Nanobody designs against a DUF433 domain-containing protein

The target is a DUF433 domain-containing protein from Anaerolineae.

Target sequence: MADQPLTLDLTKYIEKRHFGERPHIRGRRIPVALIADARHKQALDITELMEAYTLTEAEVLAALLYYAENQAEIDRYERAYADASTEDWVAHGDDSFLLR

Starting nanobody, numbered sequentially along the chain: QVQLQESGGGLVQAGGSLRLSCAASGSIFRIKSMDWDRQAPGKQRELVATIYGNGNTQYADSVKGRFTISRDNAKNTVYLQMNSLKPEDTAVYYCNAEIKLRGGVVRLYWGQGTQVTVSS

Predicted complex (target, then binder):
């Protein structure tokens, strides 16, 4: 029997959120970038990610694998998203402490 | 904690209008974006409209020209004005927010949904 390549279809777990651009957990609207940031910058482990976002282990691992394989594309979208989101929408009342 | 509360849903005849509201409350530093999604029975959840922190907006093709997303920063509230409603707009509408908390942590929040029913 000839060897068969192993494949994993990440589209079972991942779809694009912002009108075809920003990858997220299918059916859950949780961006891959947010999960990756929580894992890599905030050091949440897999169990903590599952609890924080109410995700299955398979969903968390799929998001992290997707990020690892698509990091440059995702980081490009996240920089563009950050530029679009950096402006003046501060919380009513809470922001008054920061501005005073 | 951050909470999102949708309101403004209801029953309306085709051709009518509704305005949905989503108010954010709690320990919020900045709202990076807010979205409206919808889900009809037996269908997948669909992104309807997004408003970003800088005020830029995006819409699904199915609602362009009929729906308008807007915000009131003083109230931490986003609105979805829905005009020229069609029976296919019938769904539960959810708001989502990507929010930066004090200390730089970014989290996703969502509401419980509000029902919109459009009758012919």
């Amino acid at each position: 029997m000839a060897d068969q390549p192993l494949t994993l279809d990440l589209t079972k777990y991942i779809e694009k959120r912002h009108f075809g651009e920003r990858p997220h957990i299918r059916g859950r609207r949780i961006p891959v970038a947010l999960i990756a940031d929580a894992r890599h910058k905030q050091a949440l482990d897999i169990t903590e990610l599952m609890e924080a976002y109410t995700l299955t282990e398979a969903e968390v691992l799929a998001a992290l694998l997707y990020y690892a394989e698509n990091q440059a594309e995702i980081d490009r979208y996240e920089r563009a998203y950050a530029d679009a989101s950096t402006e003046d929408w501060v919380a009513h009342g809470d922001d008054s402490f920061l501005l005073r | 904690q951050v909470q999102l509360q949708e309101s403004g849903g209801g029953l309306v005849q085709a051709g009518g209008s509704l305005r949905l509201s989503c108010a954010a409350s709690g320990s919020i530093f900045r709202i990076k974006s807010m979205d409206w999604d919808r889900q009809a029975p037996g269908k997948q959840r669909e992104l309807v409209a997004t408003i970003y922190g800088n005020g830029n907006t995006q819409y699904a093709d199915s609602v362009k020209g009929r729906f308008t997303i807007s915000r009131d920063n003083a109230k931490n509230t986003v609105y979805l004005q829905m005009n020229s409603l069609k029976p296919e707009d019938t769904a539960v509408y959810y708001c989502n927010a990507e929010i930066k908390l004090r200390g730089g942590v970014v989290r996703l929040y969502w509401g419980q949904g509000t029902q919109v029913t459009v009758s012919s």

All structures and changes in binding described here come from computational prediction, with no laboratory measurement behind them.

The first design is Y52H/G53V, in CDR2. Tyr52 rests against target His18, Tyr81 and Ala84, while Gly53 grazes target Ala84, Ser85, Glu87 and Trp89. Computed binding goes down, and the starting sequence remains the parent sequence. No reliable pose emerges, so the cause is uncertain, though a smaller ring at 52 or crowding by valine could contribute.

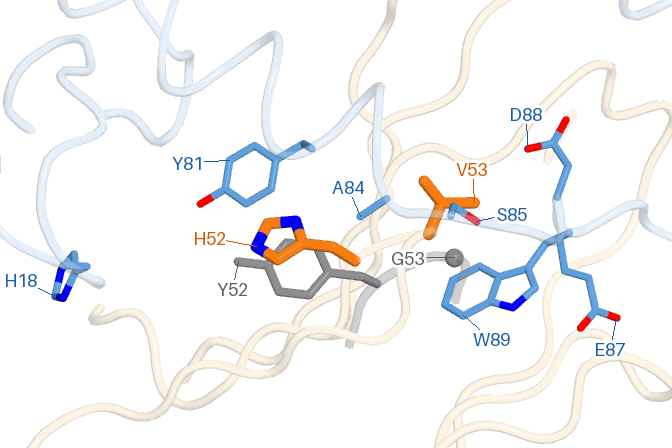
Y52H/G53V near target His18, Tyr81, Ala84 and Trp89, with old side chains in gray, new ones in orange and target residues in blue. Dashes in these pictures mark polar contacts in a single prediction; only those that persist from model to model count as bonds in the text.

K32N/Q58E replaces CDR1 Lys32, which lies against target Ser85, and CDR2 Gln58, which lies against target Phe19. Computed binding holds steady, and neither substitution is kept. Asn32 touches target Tyr81 and Ser85, with a backbone hydrogen bond to the latter. Glu58 preserves the Phe19 contact, probably because it has the same length as glutamine.

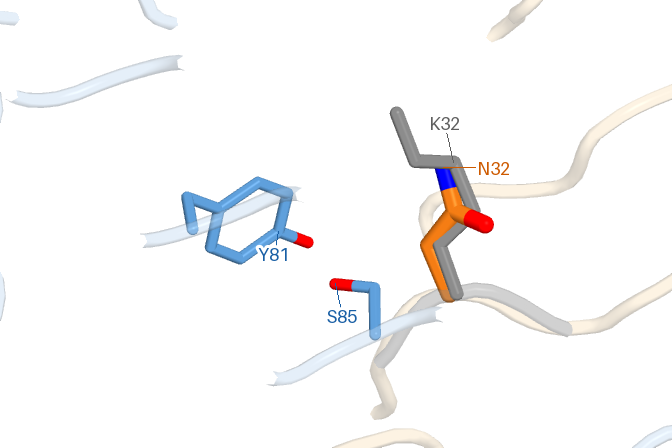
K32N beside target Tyr81 and Ser85.

In R30S/Y59L, CDR1 loses an arginine that hydrogen-bonds to the backbone of target Glu87, and CDR2 loses a tyrosine that only brushes target Phe19. There is no real change in computed binding, so the parent sequence stands. Ser30 skims target Thr86, Trp89 and Val90, and Leu59 stays peripheral. The arginine's hydrogen bond appears dispensable in this pose.

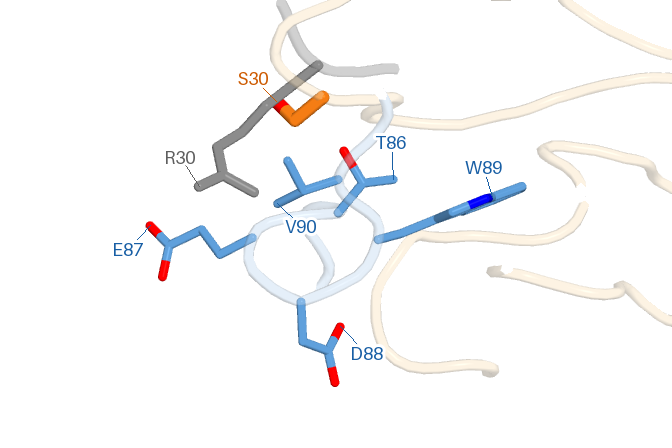
R30S with target residues Thr86 through Val90.

I51L/N54R alters two CDR2 residues. Ile51 contacts target Trp89, and Asn54 hydrogen-bonds to the backbone of target Ala84 through both its backbone and its side chain. Computed binding stays level, and the pair is dropped. Leu51 still meets Trp89, while Arg54 retains the backbone bond and reaches target Glu87, which may offset the lost side-chain bond.

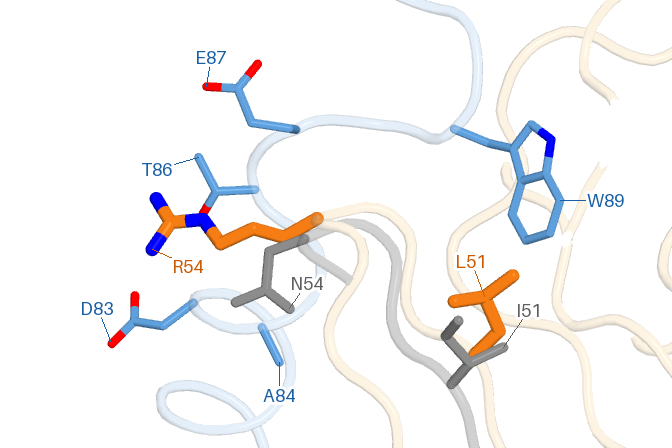
I51L/N54R near target Ala84, Glu87 and Trp89.

K32L/Q58D returns to the lysine beside target Ser85 and the glutamine on target Phe19. The design matches the parent sequence in computed binding and does not replace it. Leu32 leans on target Tyr81 and forms a backbone hydrogen bond to Ser85, while the shorter Asp58 leaves Phe19 and only grazes target His18. A gain at one position could be masking a loss at the other.

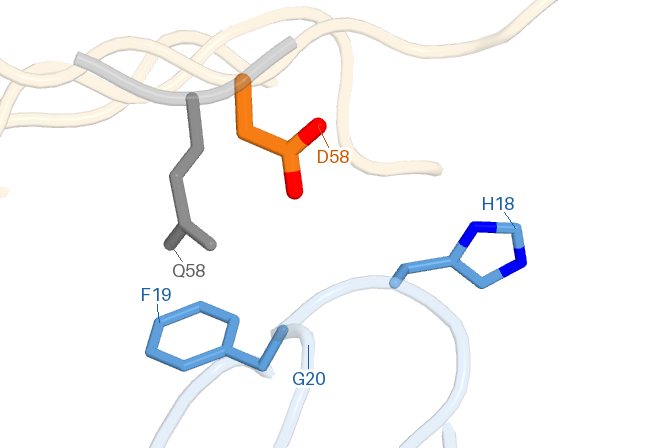
Q58D beside target His18, Phe19 and Gly20.

G26L/Y52I changes a CDR1 glycine in glancing contact with target Asp94, along with the tyrosine that spans target His18, Tyr81 and Ala84. Computed binding is essentially unchanged, and neither substitution carries forward. Leu26 finds no lasting partner. Ile52 gives up His18 but holds Tyr81 and Ala84, suggesting that position 52 does not need an aromatic ring.

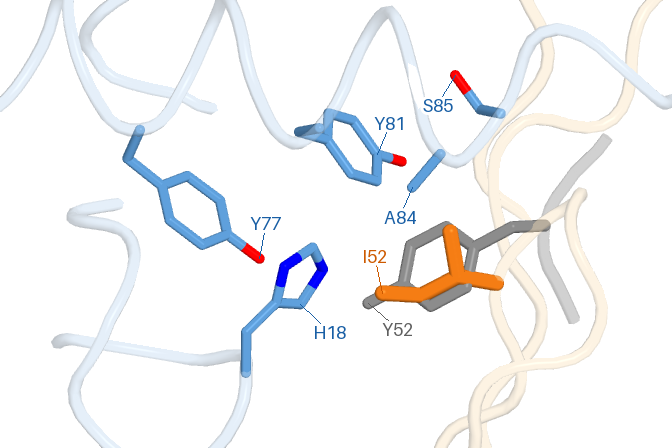
Y52I near target His18, Tyr81 and Ala84.

I31Y replaces a CDR1 isoleucine that lies against target Trp89 and shares a backbone hydrogen bond with it. Computed binding neither rises nor falls appreciably, so Ile31 stays. Tyr31 maintains the contact without the hydrogen bond, and binder Val78 also meets Trp89. The extra bulk seems to be tolerated with no net benefit.

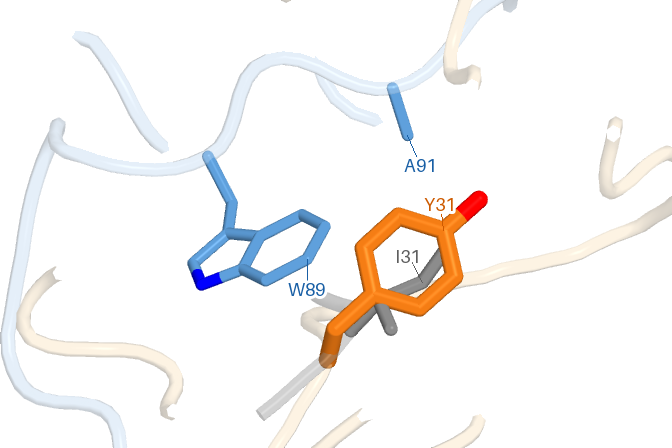
I31Y beside target Trp89 and Ala91.

Y52K/V105L pairs another substitution of the tyrosine on target His18, Tyr81 and Ala84 with one in CDR3, where Val105 just reaches target Gln42. Computed binding goes up, and this design becomes the parent sequence. Lys52 lies along Tyr81, and Leu105 meets target Tyr53. Binder Val106 gains a backbone hydrogen bond to that tyrosine, while binder Thr50 and Glu98 pick up target Phe19 and Leu34, respectively. A better-seated CDR3 is a plausible explanation, but the two substitutions cannot be credited separately.

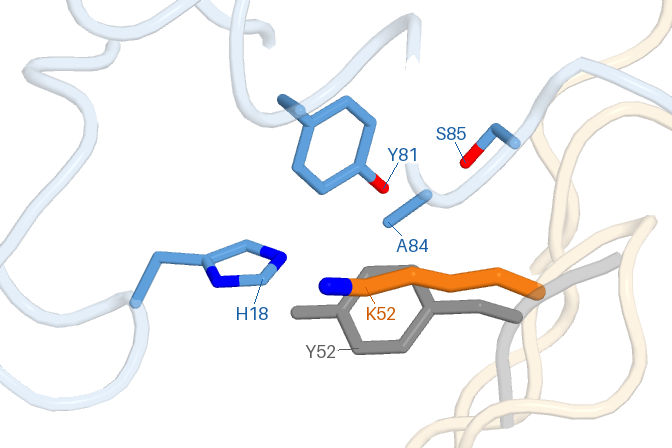
Y52K near target His18, Tyr81, Ala84 and Ser85.

K32T/Q58I swaps out Lys32, which now has no consistent target partner, and Gln58, still against target Phe19. Computed binding goes down sharply, and the design is discarded. The prediction settles on no trustworthy pose. Both new residues are beta-branched and might fit their local backbone poorly, but no contacts are available to support that idea.

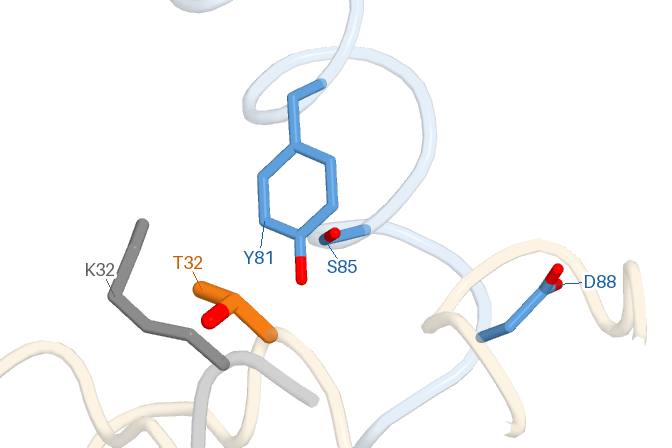
K32T near target Tyr81, Ser85 and Asp88.

L108I is a single substitution in CDR3, where Leu108 sits against target Arg29 and Ile30. Computed binding goes up, and Ile108 joins the parent sequence. The isoleucine trades Arg29 for target Pro31 and Leu34 while keeping Ile30. Since the two side chains have the same size and similar hydrophobicity, the gain probably comes from shape, with the branch nearer the backbone fitting this nonpolar patch better.

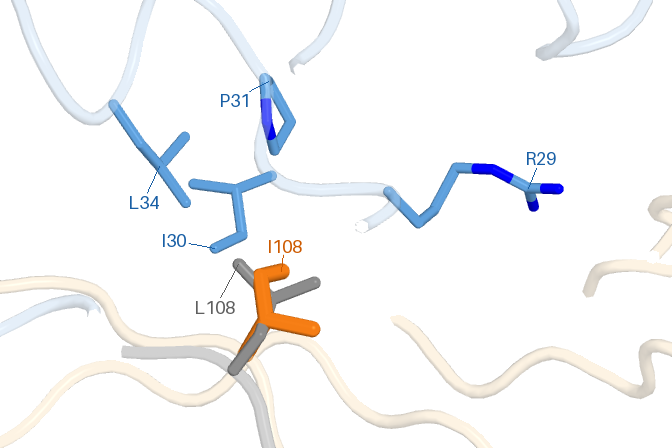
L108I among target Arg29, Ile30, Pro31 and Leu34.

Q58D is next applied alone, again replacing the glutamine on target Phe19. Computed binding goes down by a large margin, so Gln58 is retained. Asp58 still touches Phe19, but binder Arg45 loses a backbone hydrogen bond to target Arg17. The contacts do not adequately explain the drop. The same substitution was neutral alongside K32L in the earlier parent sequence, so its effect evidently depends on context.

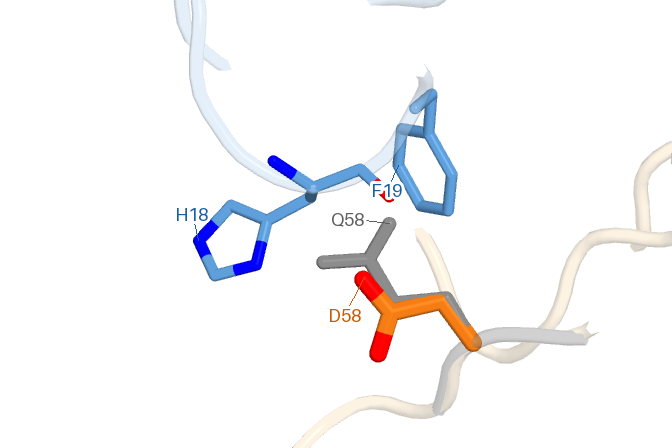
Q58D beside target His18 and Phe19, with the old binder laid onto the new pose.

R107K/Y109P changes the CDR3 residues on either side of Ile108. Arg107 lightly touches target Ala52 and Tyr53, and Tyr109 has no stable target contact. The result is a steep fall in computed binding, and the parent sequence is kept. The pose moves, bringing like charges together: Lys107 near target Arg29, and binder Glu98 near target Glu78. Binder contacts with target Arg17, Trp89 and Ala91 are also lost. Pro109 has no partner, but its ring may distort the backbone, and either substitution could be responsible.

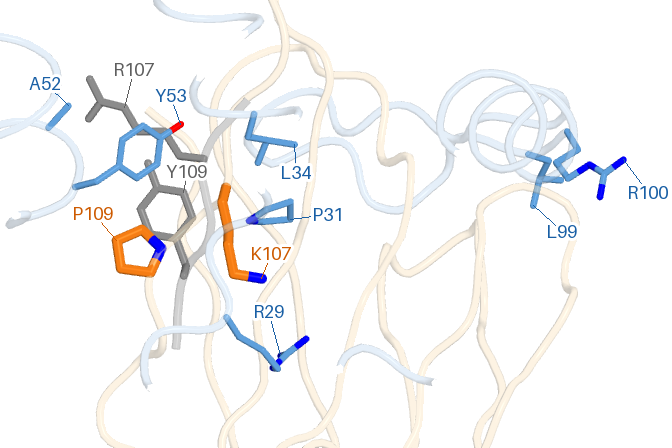
R107K/Y109P near target Arg29, Pro31, Leu34, Ala52 and Tyr53.

L105I exchanges the CDR3 leucine on target Tyr53 for its isomer. Computed binding stays about where it was, and Leu105 remains. Ile105 makes the same contact, although binder Ala74 loses a backbone hydrogen bond to target His92. Branching appears to matter less here than at position 108.

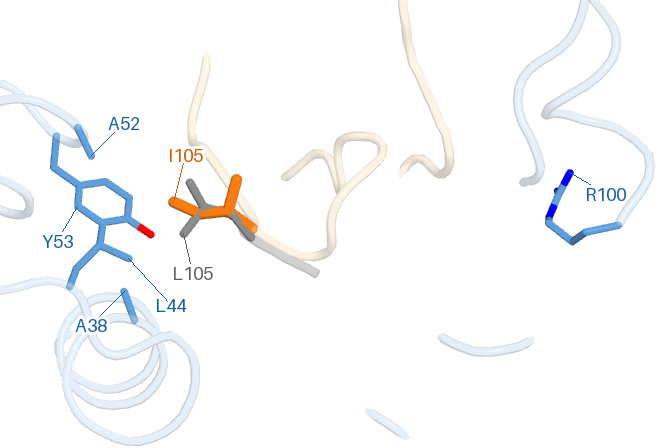
L105I near target Ala38, Leu44, Ala52 and Tyr53.

M34A/G53P shortens CDR1 Met34, which contacts target Trp89, and stiffens CDR2 at Gly53, which skims target Ala84, Ser85, Asp88 and Trp89. Computed binding goes up, and both substitutions enter the parent sequence. In a shifted pose, Ala34 has no lasting target contact, while Pro53 and binder Ser33 rest on target Tyr81. Binder Asp35 gains a hydrogen bond to target His18, and binder Phe29 meets Trp89 as Ile31 leaves it. Proline may brace the loop against Tyr81, though the smaller residue at 34 could also be what permits the rearrangement.

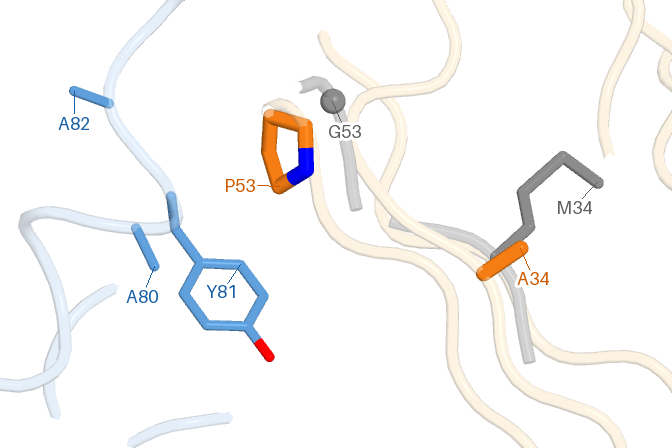
M34A/G53P with target Ala80, Tyr81 and Ala82, the old binder laid onto the new pose.

S33G/G104L removes the CDR1 serine side chain from target Tyr81 and enlarges a CDR3 glycine at the edge of target Gln42. Computed binding is little altered, and the design is set aside. The pose moves again, with Gly33 out of steady contact and Leu104 making a backbone hydrogen bond to Gln42. Binder Thr50 gains a hydrogen bond to target His18 as binder Gln44 loses one to target Arg17, so the changes may roughly cancel.

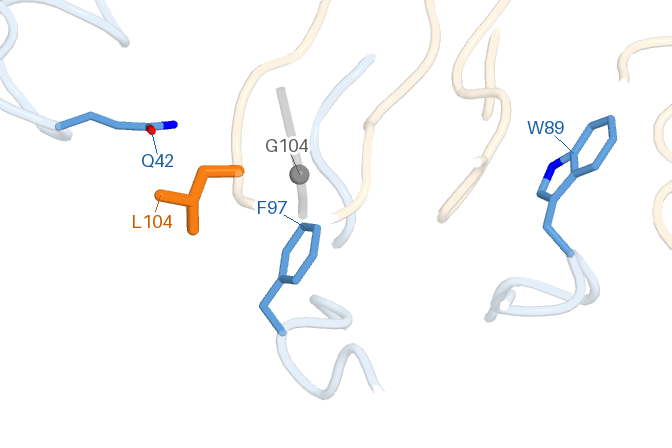
G104L near target Gln42, Trp89 and Phe97.

K32R/S33G combines the same removal of Ser33 from target Tyr81 with a change at Lys32, which by now hydrogen-bonds to the Tyr81 backbone and forms a salt bridge with target Asp83. Computed binding goes up, making this the new parent sequence. The substituted residues' own contacts do not explain it: Arg32 sits near the like-charged target Arg22, and Gly33 has no steady partner. The benefit may lie in the shifted pose, where binder Pro53 reaches target Ala82, Asn54 makes a backbone hydrogen bond with Tyr81, and Thr50 hydrogen-bonds to target His18. S33G brought no gain with G104L, so it cannot simply be given the credit.

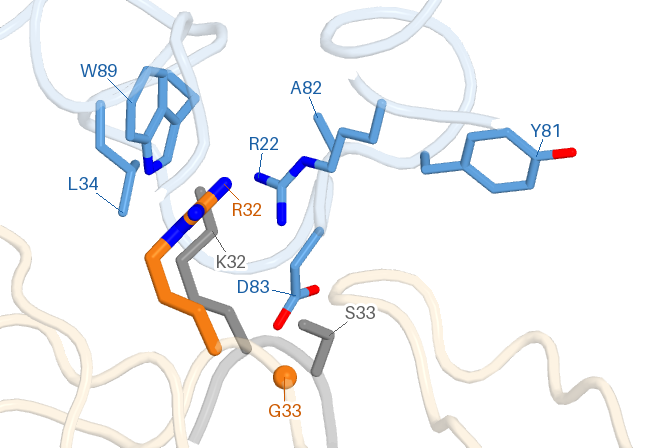
K32R/S33G near target Arg22, Tyr81, Ala82 and Asp83.

R30H replaces a CDR1 arginine that now forms a salt bridge with target Asp83 and lies against target Thr86. Computed binding remains much the same, and Arg30 is kept. His30 has no persistent target contact, which suggests that the salt bridge contributes little.

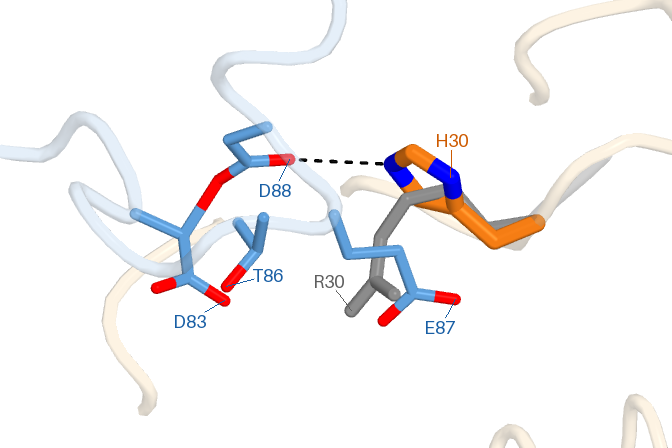
R30H near target Asp83, Thr86, Glu87 and Asp88.

The best design overall carries K32R/S33G/M34A/Y52K/G53P/V105L/L108I. Its computed binding is far above that of the starting nanobody, and its interface is predicted with confidence.

Final sequence: QVQLQESGGGLVQAGGSLRLSCAASGSIFRIRGADWDRQAPGKQRELVATIKPNGNTQYADSVKGRFTISRDNAKNTVYLQMNSLKPEDTAVYYCNAEIKLRGGLVRIYWGQGTQVTVSS

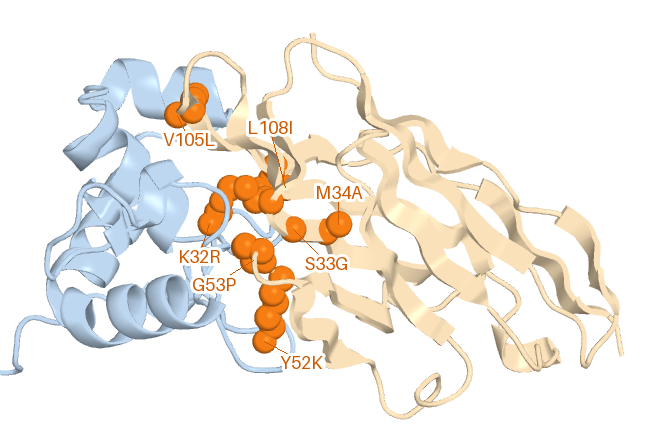
The whole final complex, with the target in pale blue, the binder in pale orange and side chains that differ from the start as orange spheres.

The predictions favor a binder that covers the target's nonpolar patches with well-fitted side chains. The clearest case is isoleucine at binder position 108, against target Ile30, Pro31 and Leu34. Nearby, binder Val106 touches Leu34 and makes a backbone hydrogen bond to target Tyr53, while Arg107 lies against that tyrosine and bonds to the backbone of target Ala52. Position 105, which ends up beside target Ala38, accepted either leucine or isoleucine when tested.

Target Tyr81 is the focus of CDR2, surrounded by binder Lys52, Pro53, Asn54 and Asn56, with Lys52 also pairing with target Glu21. The favored arrangement has proline at 53 and small residues at 33 and 34, although these arrived in paired substitutions. Target His18 and Phe19 are covered by binder Leu47 and Thr50, with Gln58 also on Phe19. Acidic binder residues meet the target's arginines, Asp35 and Asp37 at Arg29 and Glu98 at Arg22, though none was varied. Target Trp89, prominent at the start, is absent from the final interface, and binder position 30 tolerates substitution.

The predictions argue against aspartate at binder position 58 in the improved background, and against the combinations Y52H/G53V, K32T/Q58I and R107K/Y109P. They also favor judging each substitution in its current parent sequence, since the same change can be harmless in one design and costly in another.